The target is the PTS system glucose-specific EIIA component from Salinimonas.

Target sequence: MSASSRLIEIPSPVSGKLCTDTHKSAMYQALFEGSVILNVTGSQLFAPFDGYLSHIDKLNYSLRFTCSNGLQFWFRIGEEAGSLHAQGCDVAHAVGKKVKKGTQLMQFNPTLLKQGGTLTAMIIVVNGAKLKRIDIKKARQYLALEDSLFTLEI

Starting binder, a 91-residue minibinder: GKKVRLKVEISMKEFYELMGVYSAVGYELIGERTIEEDGEKVTIYTYRRLLDPDDPSSYVIIILRVVIDQEDPDKVTVEVVEVIRRVREAQ

Here is the predicted structure of the unmutated complex.
């Protein structure tokens, strides 16, 4: 049998509005093949696919998530979270524990993490060997698990 | 073989954040060379990320050209010089 490509829709793991800071967004899109910055409107981060947490950086409020199909994502909540000494976020599962799409990965306190400003989420597709194309599904806002954020070709 | 050409000007804080994100997603610094061009100090960074940890023949290499402004050290220009992607075909 010959190998063929497949298109996969990835829902947003967090509720948010597309960040209007086009300078920073353009920079990350140029330097990473699939990246989105959202202004957060919710308080939870969810698994966008079946998989497991492969790394947790509690001090920087970032997670690496490995999907069952081999796709990987990197998530970060906030920009200068280190000053909060790991407060304001709860990671729900240990590294390596398999979870289903829709499982809560992180609960965070947006009031604390905003610190009088805005709270952002950064979502990066970590390109693996089988990933051929990444399309960002541009929208003004996304509801977690409901609205598609990426279409990926594997 | 995908060529990505971008030149952006960012703050020093944004530059450090970017390098942290590179490390977090698996890029490893494999080369660093500083040269002088037209009176400016230019640093060329070479980063590599394995696309499959079990297959070192599948990787992405990104070459960045970085210049810190002479008059404003909080102005950092980052240019993507080259992106080299190698994928071993399986099956």
């Amino acid at each position: 049998m010959s190998a063929s490509s497949r298109l996969i829709e990835i829902p947003s793991p967090v509720s948010g509005k597309l960040c209007t800071d086009t300078h920073k967004s353009a920079m990350y899109q140029a330097l990473f093949e699939g990246s989105v910055i959202l202004n957060v409107t919710g308080s939870q981060l969810f698994a966008p696919f079946d998989g497991y947490l492969s790394h947790i950086d509690k001090l920087n409020y970032s997670l690496r998530f490995t999907c069952s199909n081999g796709l990987q994502f990197w998530f970060r909540i906030g920009e200068e979270a280190g000053s909060l000494h790991a407060q304001g976020c709860d990671v729900a599962h240990a590294v390596g524990k398999k979870v289903k799409k829709g499982t809560q990965l992180m609960q965070f306190n947006p009031t604390l993490l905003k610190q009088g400003g805005t709270l952002t989420a950064m979502i990066i597709v970590v390109n693996g060997a089988k990933l051929k194309r990444i399309d960002i599904k541009k929208a003004r806002q996304y509801l977690a698990l409901e609205d598609s954020l990426f279409t990926l070709e594997i | 073989g995908k060529k990505v050409r971008l030149k952006v000007e960012i703050s020093m804080k944004e530059f450090y954040e970017l390098m942290g994100v590179y490390s977090a997603v698996g890029y490893e610094l494999i080369g660093e060379r500083t040269i002088e061009e037209d009176g400016e100090k230019v640093t060329i960074y070479t980063y590599r990320r394995l696309l499959d940890p079990d297959d070192p023949s599948s990787y992405v290499i990104i070459i960045l050209r970085v210049v810190i402004d002479q008059e404003d050290p909080d102005k950092v220009t980052v240019e993507v010089v080259e992106v080299i992607r190698r994928v071993r075909e399986a099956q």

All structures and effects on binding described here are computed from models of the complex, and none is measured.

## Variant 1: E14Q

The mutation E14Q, in the binder's first helix, is predicted to be harmful compared with the starting design, which serves as the baseline. Glu14 only grazes the target's His23, and Gln14 finds no lasting partner. Nearby, the binder's Glu17 loses its salt bridge to target Lys24. Removing a negative charge may make this region less attractive to the lysine in this pose.

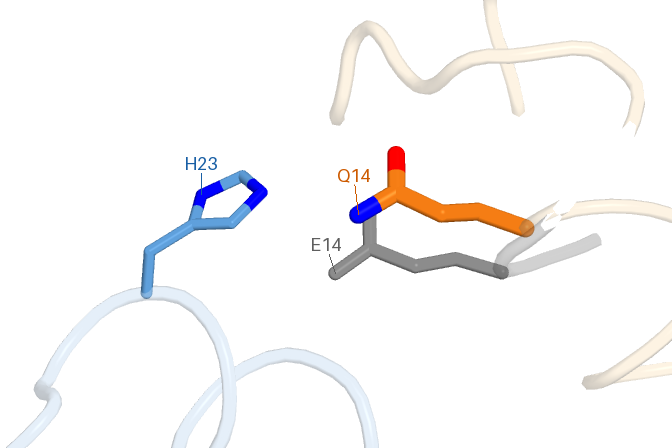
E14Q beside target His23, with the old side chain in gray, the new one in orange and the target in blue. Here and below, any dashes link polar atoms that lie close in one sampled model; the discussion ignores those that don't recur across predictions.

## Variant 2: E17Q and R49D

Together, E17Q in the first helix and R49D in the third strand are predicted to be neutral, so the baseline stays. Glu17 forms salt bridges with target Lys24 and Arg76, whereas Gln17 rests against Asn60 and Trp74. Arg49 lies against target Val126 and Asn127 and hydrogen-bonds to the latter's backbone, while Asp49 pairs with Lys130. The binder repositions and its Glu14 takes over target Lys24, so new charge pairs may compensate for the old.

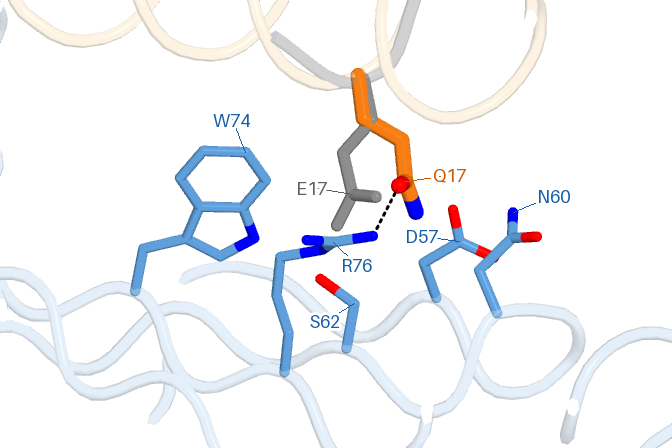
E17Q near target Asp57, Asn60, Ser62, Trp74 and Arg76, with the old binder overlaid on the new pose.

## Variant 3: K13H, V21F and A24M

Predicted binding is weaker with K13H, V21F and A24M, all in the first helix. His13 drops the salt bridge from Lys13 to target Glu80. Val21 nestles among target Tyr28, Phe32 and Trp74; the larger Phe21 keeps Tyr28 but otherwise turns to Leu31, Arg76 and Ile124. Met24 reaches target Asp57, Asn60 and Ser62, without Ala24's backbone hydrogen bond to Arg64. The added bulk may explain why the binder moves, but no single mutation can be blamed.

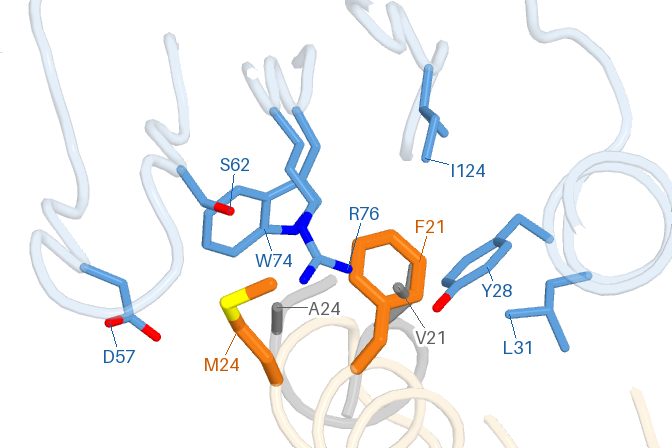
V21F and A24M among target Tyr28, Leu31, Asp57, Ser62, Trp74, Arg76 and Ile124.

## Variant 4: L18R and L51T

The pair L18R, in the first helix, and L51T, in a loop, is predicted to be strongly deleterious. The modelled placement is too uncertain to read new contacts from. In the baseline, Leu18 sits against target Tyr28, Leu31 and Phe32, and Leu51 covers target residues Asn127 to Ala129. Forcing a charged arginine into the first, hydrophobic patch is a plausible cause, though the shorter, polar threonine may contribute.

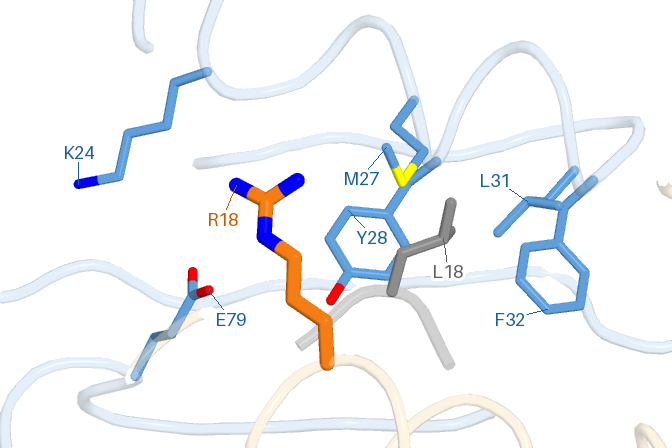
L18R with target Lys24, Met27, Tyr28, Leu31, Phe32 and Glu79.

## Variant 5: Q91T

Q91T, at the binder's C-terminus, is predicted to be harmless but brings no gain, and it is not kept. Neither glutamine nor threonine touches the target consistently. Exchanging polar side chains outside the interface would be expected to matter little.

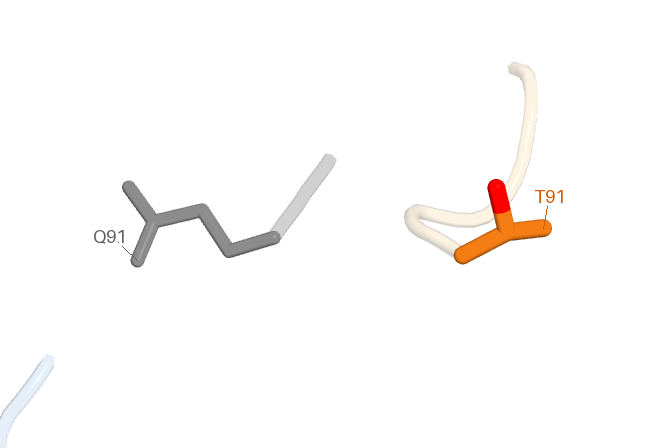
Q91T, with the old binder overlaid on the new pose and no target residue close enough to draw.

## Variant 6: V4A, E17D and L51Q

Combining the loop mutations V4A and L51Q with E17D in the first helix has a negative predicted effect. Ala4 only brushes target Ala30, which Val4 contacts fully. The shorter Asp17 keeps the salt bridge to target Arg76 and hydrogen-bonds to Tyr28, but loses Lys24. Gln51 retains only target Ala129, and the binder's Arg85 loses its hydrogen bonds to the backbone of target Gly128 and Leu131. Several small losses probably add up.

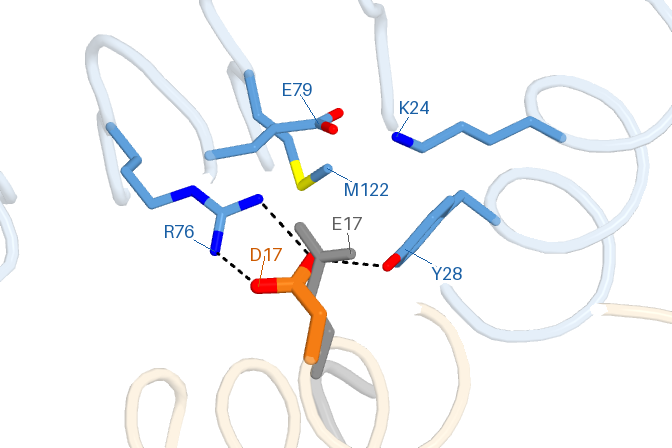
E17D with target Lys24, Tyr28, Arg76, Glu79 and Met122.

## Variant 7: E14Y and L18F

With E14Y and L18F, one turn apart in the first helix, predicted binding is far weaker. No reliable arrangement of the complex emerges. Glu14 has little direct contact to lose, while Leu18 occupies the target's Tyr28, Leu31 and Phe32 patch. Phenylalanine is hydrophobic too, but its rigid ring may not fit there, particularly with another new ring beside it.

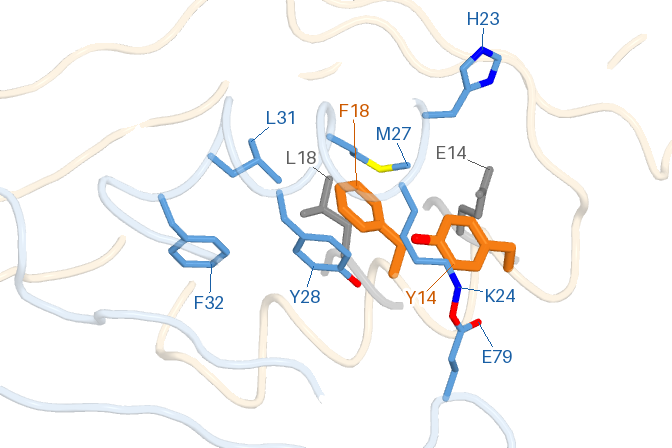
L18F and E14Y with target His23, Lys24, Met27, Tyr28, Leu31, Phe32 and Glu79.

## Variant 8: L18A and R49Q

L18A in the first helix and R49Q in the third strand are predicted to be harmful in combination. Ala18 makes only glancing contact with target Leu31, Phe32 and Trp74, and Gln49 leaves target Val126 and Asn127 for Lys130. The binder settles differently, breaking the salt bridges from its Lys13 and Glu17 to target Glu80 and Lys24. Alanine probably leaves the hydrophobic patch underfilled, though its effect is not isolated.

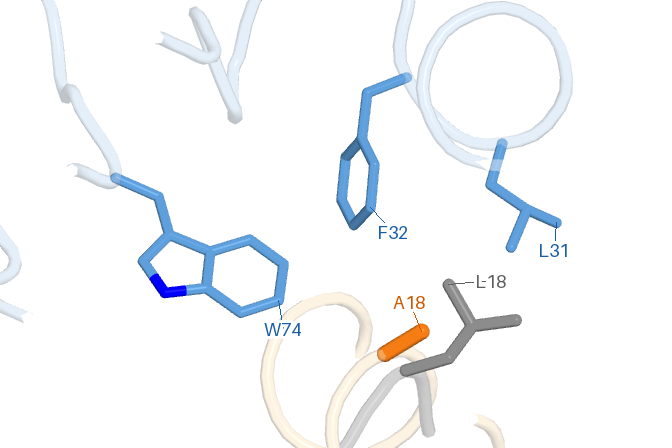
L18A near target Leu31, Phe32 and Trp74, with the old binder overlaid on the new pose.

## Variant 9: E14N and L64M

The predicted effect of E14N, in the first helix, with L64M, in the fourth strand, is negative. Asn14 skims target Lys24 instead of His23, and Met64 loses Leu64's faint contact with target Leu31. Elsewhere, the binder's Arg49 leaves target Val126, and its Arg85 releases the Leu131 backbone. The slight contacts at the mutated sites do not readily explain the outcome.

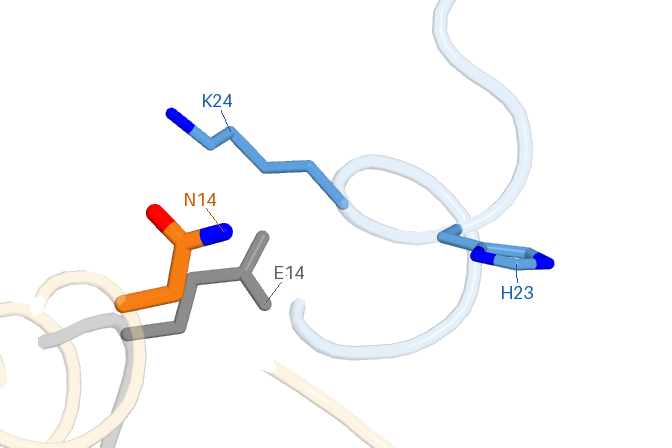
E14N beside target His23 and Lys24.

## Variant 10: L18F, A24L and V25I

Three mutations in the first helix, L18F, A24L and V25I, are predicted to be very harmful. The binder can no longer be placed with confidence. In the baseline, Ala24 lies against target Trp74, and Val25 against Phe32, Trp74 and Val126. Enlarging both, along with Leu18, may overcrowd a close-fitting surface. Both variants containing Phe18 fare very poorly, but neither tests it alone.

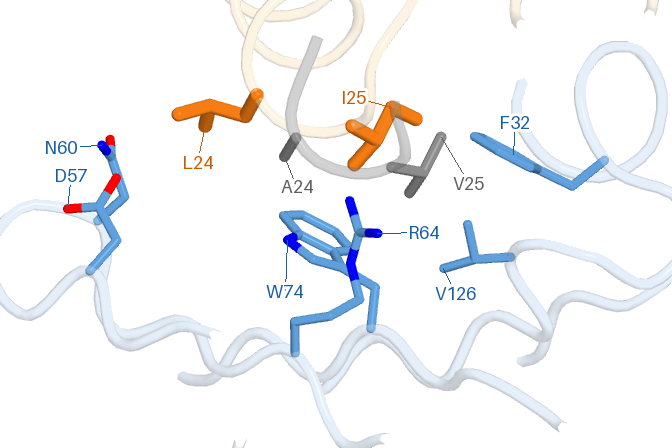
V25I and A24L with target Phe32, Asp57, Asn60, Arg64, Trp74 and Val126.

## Variant 11: V8F and R85W

Predicted binding is about the same with V8F in the first strand and R85W in the fifth, and neither is retained. Phe8 extends Val8's contact with target Met27 to Ala30 and Leu31. Trp85 leans on target Ala129 but gives up Arg85's hydrogen bonds to the target backbone, while the binder's Leu51 withdraws from Gly128 and Ala129. Extra hydrophobic contact at one site may offset the losses at the other.

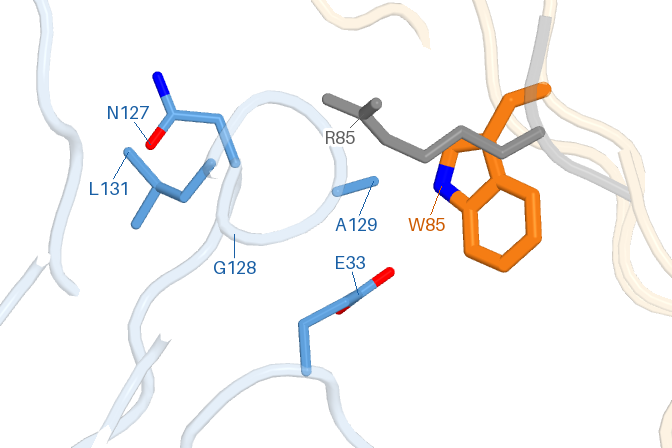
R85W with target Glu33, Asn127, Gly128, Ala129 and Leu131.

## Variant 12: I10H

I10H, in the first strand, is predicted to be highly deleterious. Ile10 lies against target His23 and Met27, and with histidine there the model yields no trustworthy binding position. This single mutation suggests that the site needs a nonpolar side chain, either to cover the methionine or to support the binder's own fold.

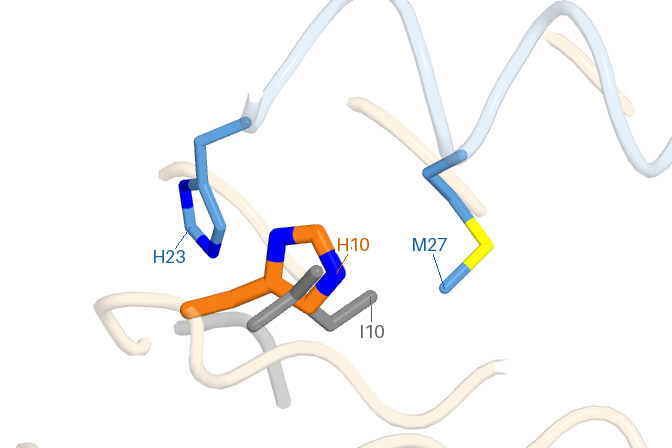
I10H beside target His23 and Met27.

## Variant 13: E17Q and Q91Y

Pairing E17Q in the first helix with the C-terminal Q91Y weakens predicted binding. Gln17 loses the salt bridges to target Lys24 and Arg76 and only grazes Tyr28, Glu79 and Glu80. Tyr91, like the glutamine it replaces, has no stable partner. The lost charge is the likelier cause: E17Q is tolerated alongside R49D, but there the complex forms replacement salt bridges that are absent here.

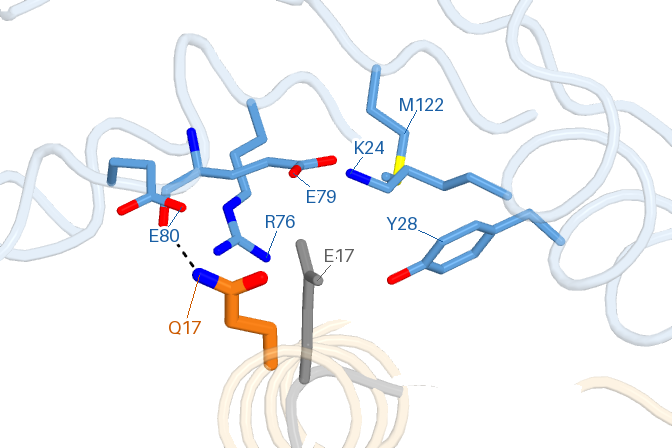
E17Q with target Lys24, Tyr28, Arg76, Glu79, Glu80 and Met122.

## Variant 14: L51I

The loop mutation L51I has a negative predicted effect. Leu51 fits against target Asn127, Gly128 and Ala129, whereas Ile51 makes only light contact with Ala129 and Lys130. The binder's Arg85 also loses its hydrogen bonds to the target backbone. Isoleucine matches leucine in size but branches closer to the main chain, so shape seems to matter at this loop.

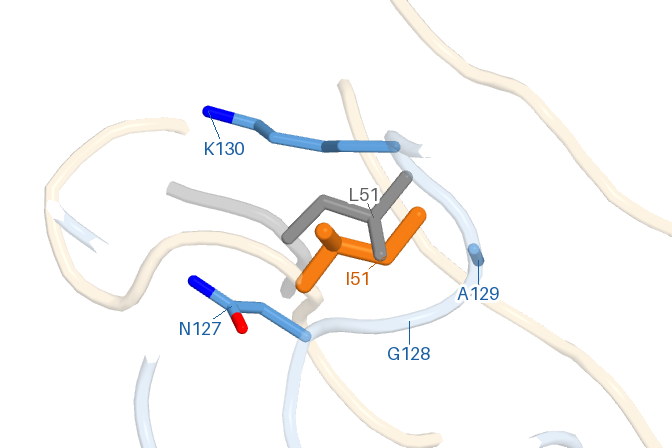
L51I with target Asn127, Gly128, Ala129 and Lys130.

## Variant 15: E14L and R49Q

E14L in the first helix and R49Q in the third strand are together predicted to be beneficial, and this variant becomes the baseline. The binder adopts a different position, in which Leu14 lies against target Trp74 and Arg76, replacing Glu14's marginal contact with His23. Gln49 moves from target Val126 and Asn127 to Lys130.

Every variant that replaces Arg49 has moved the binder, so that residue may help hold the original pose. Leucine could then profit from the tryptophan's nonpolar surface, enough to outweigh the binder's Glu17 approaching the like-charged target Asp57. Neither mutation is tested alone.

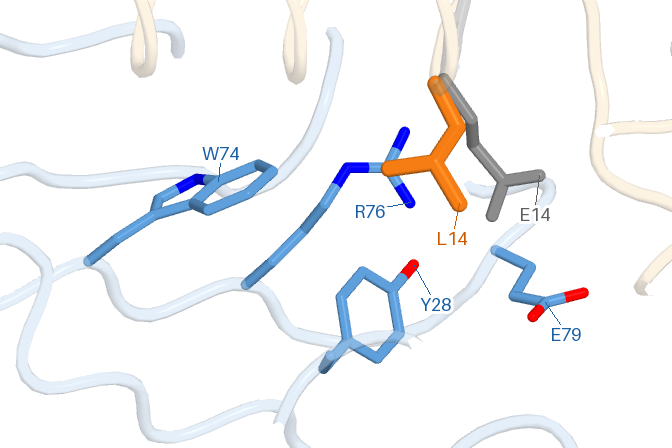
E14L near target Tyr28, Trp74, Arg76 and Glu79, with the old binder overlaid on the new pose.

## Variant 16: L18P

Predicted binding is much weaker than the new baseline's with L18P, in the first helix. Leu18 now contacts target Leu31, Phe32 and Trp74, and the proline variant gives no dependable model of the complex. Proline offers less hydrophobic reach and cannot donate a backbone hydrogen bond, so it probably disturbs the helix as well as the contact.

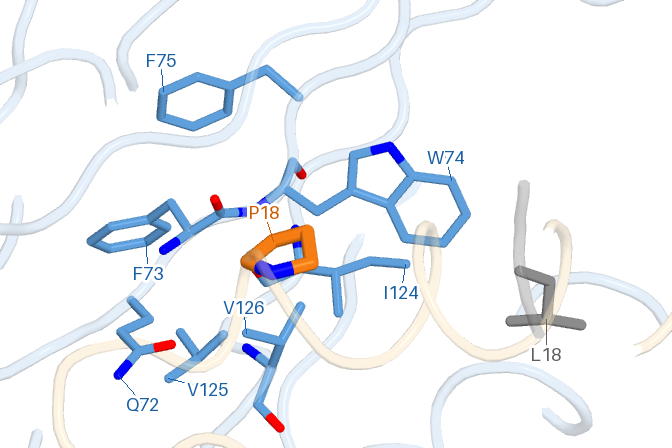
L18P, overlaid on the earlier design's pose, with target Gln72, Phe73, Trp74, Phe75, Ile124, Val125 and Val126.

## Variant 17: R85K

R85K, in the fifth strand, is predicted to be helpful and joins the baseline. In the current pose, Arg85 forms a salt bridge with target Glu33 and a hydrogen bond to the Ala129 backbone. Lys85 preserves both and also lies against Glu33. The binder's Val25 and Val83 gain contact with target Asn127 and Ala30, respectively, suggesting that the slimmer cation permits a closer fit.

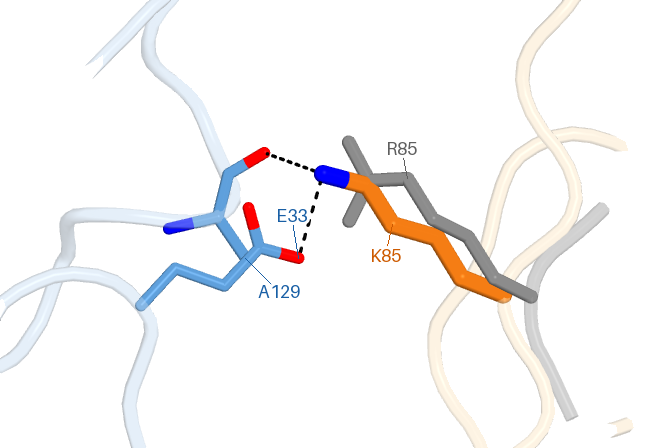
R85K with target Glu33 and Ala129.

## Variant 18: L14Q, Y22L and V25A

With L14Q, Y22L and V25A, all in the first helix, predicted binding is stronger, and all three are carried forward. Gln14 gives up Leu14's contact with target Trp74, stays against Arg76 and hydrogen-bonds to the Glu79 backbone. Leu22 keeps target Phe32 but loses Tyr22's hydrogen bond to the Leu31 backbone. Ala25 keeps target Val126, leaves Asn127 and hydrogen-bonds through its backbone to Lys130. The binder's Lys13 also gains target Leu59 and Asn60.

Smaller side chains may let the helix seat better, although the credit cannot be divided. Gln14 is predicted to be harmful in the starting design, where it has no partner, so its value appears to depend on the pose and its neighbors.

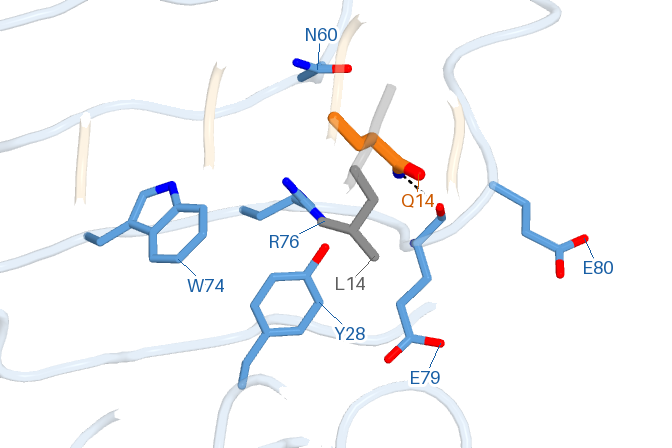
L14Q with target Tyr28, Asn60, Trp74, Arg76, Glu79 and Glu80.

## What the predictions favor

Variant 18 is the best design overall, with a confidently modelled interface and predicted binding far stronger than that of the start. Its net mutations are E14Q, Y22L, V25A, R49Q and R85K.

Final sequence: GKKVRLKVEISMKQFYELMGVLSAAGYELIGERTIEEDGEKVTIYTYRQLLDPDDPSSYVIIILRVVIDQEDPDKVTVEVVEVIKRVREAQ

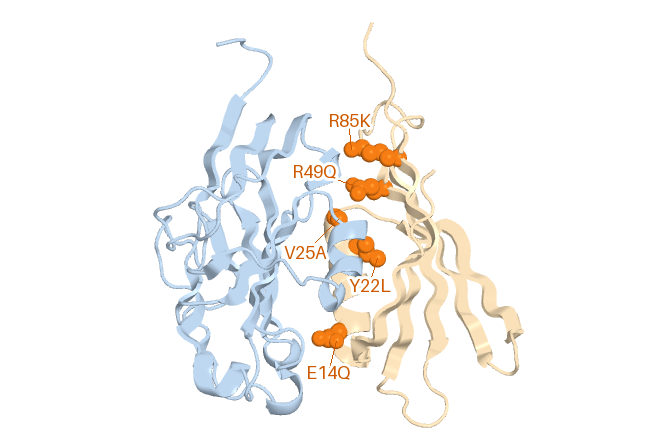
The final complex, with the target in pale blue, the binder in pale orange and side chains that differ from the start as orange spheres.

The predictions favor a hydrophobic center of medium-sized aliphatic side chains. The binder's Leu18, Val21 and Leu22 cover the target's Met27, Tyr28, Leu31, Phe32, Trp74 and Val126. From the strands, binder Val8, Ile10, Ile62, Val78 and Val80 close around target Met27 and Leu31. A small residue at binder position 25 suits target Val126, and leucine at 51 suits the loop around Ala129.

Around this center, the predictions favor polar groups with specific partners. Binder Glu17 pairs with target Arg76 and hydrogen-bonds to Asn60, Ser62 and Trp74, despite the nearby Asp57. Binder Gln14 meets the target's Glu79 backbone, Gln49 meets Lys130, and Lys85 pairs with Glu33.

The models argue against proline at binder position 18, histidine at 10 and isoleucine at 51. With less certainty, since the mutations come in groups, they also disfavor other replacements for Leu18 and added bulk at 21, 24 and 25. Changes at the C-terminus offer no predicted gain, and choices at positions 14 and 49 are best judged together with the pose they produce.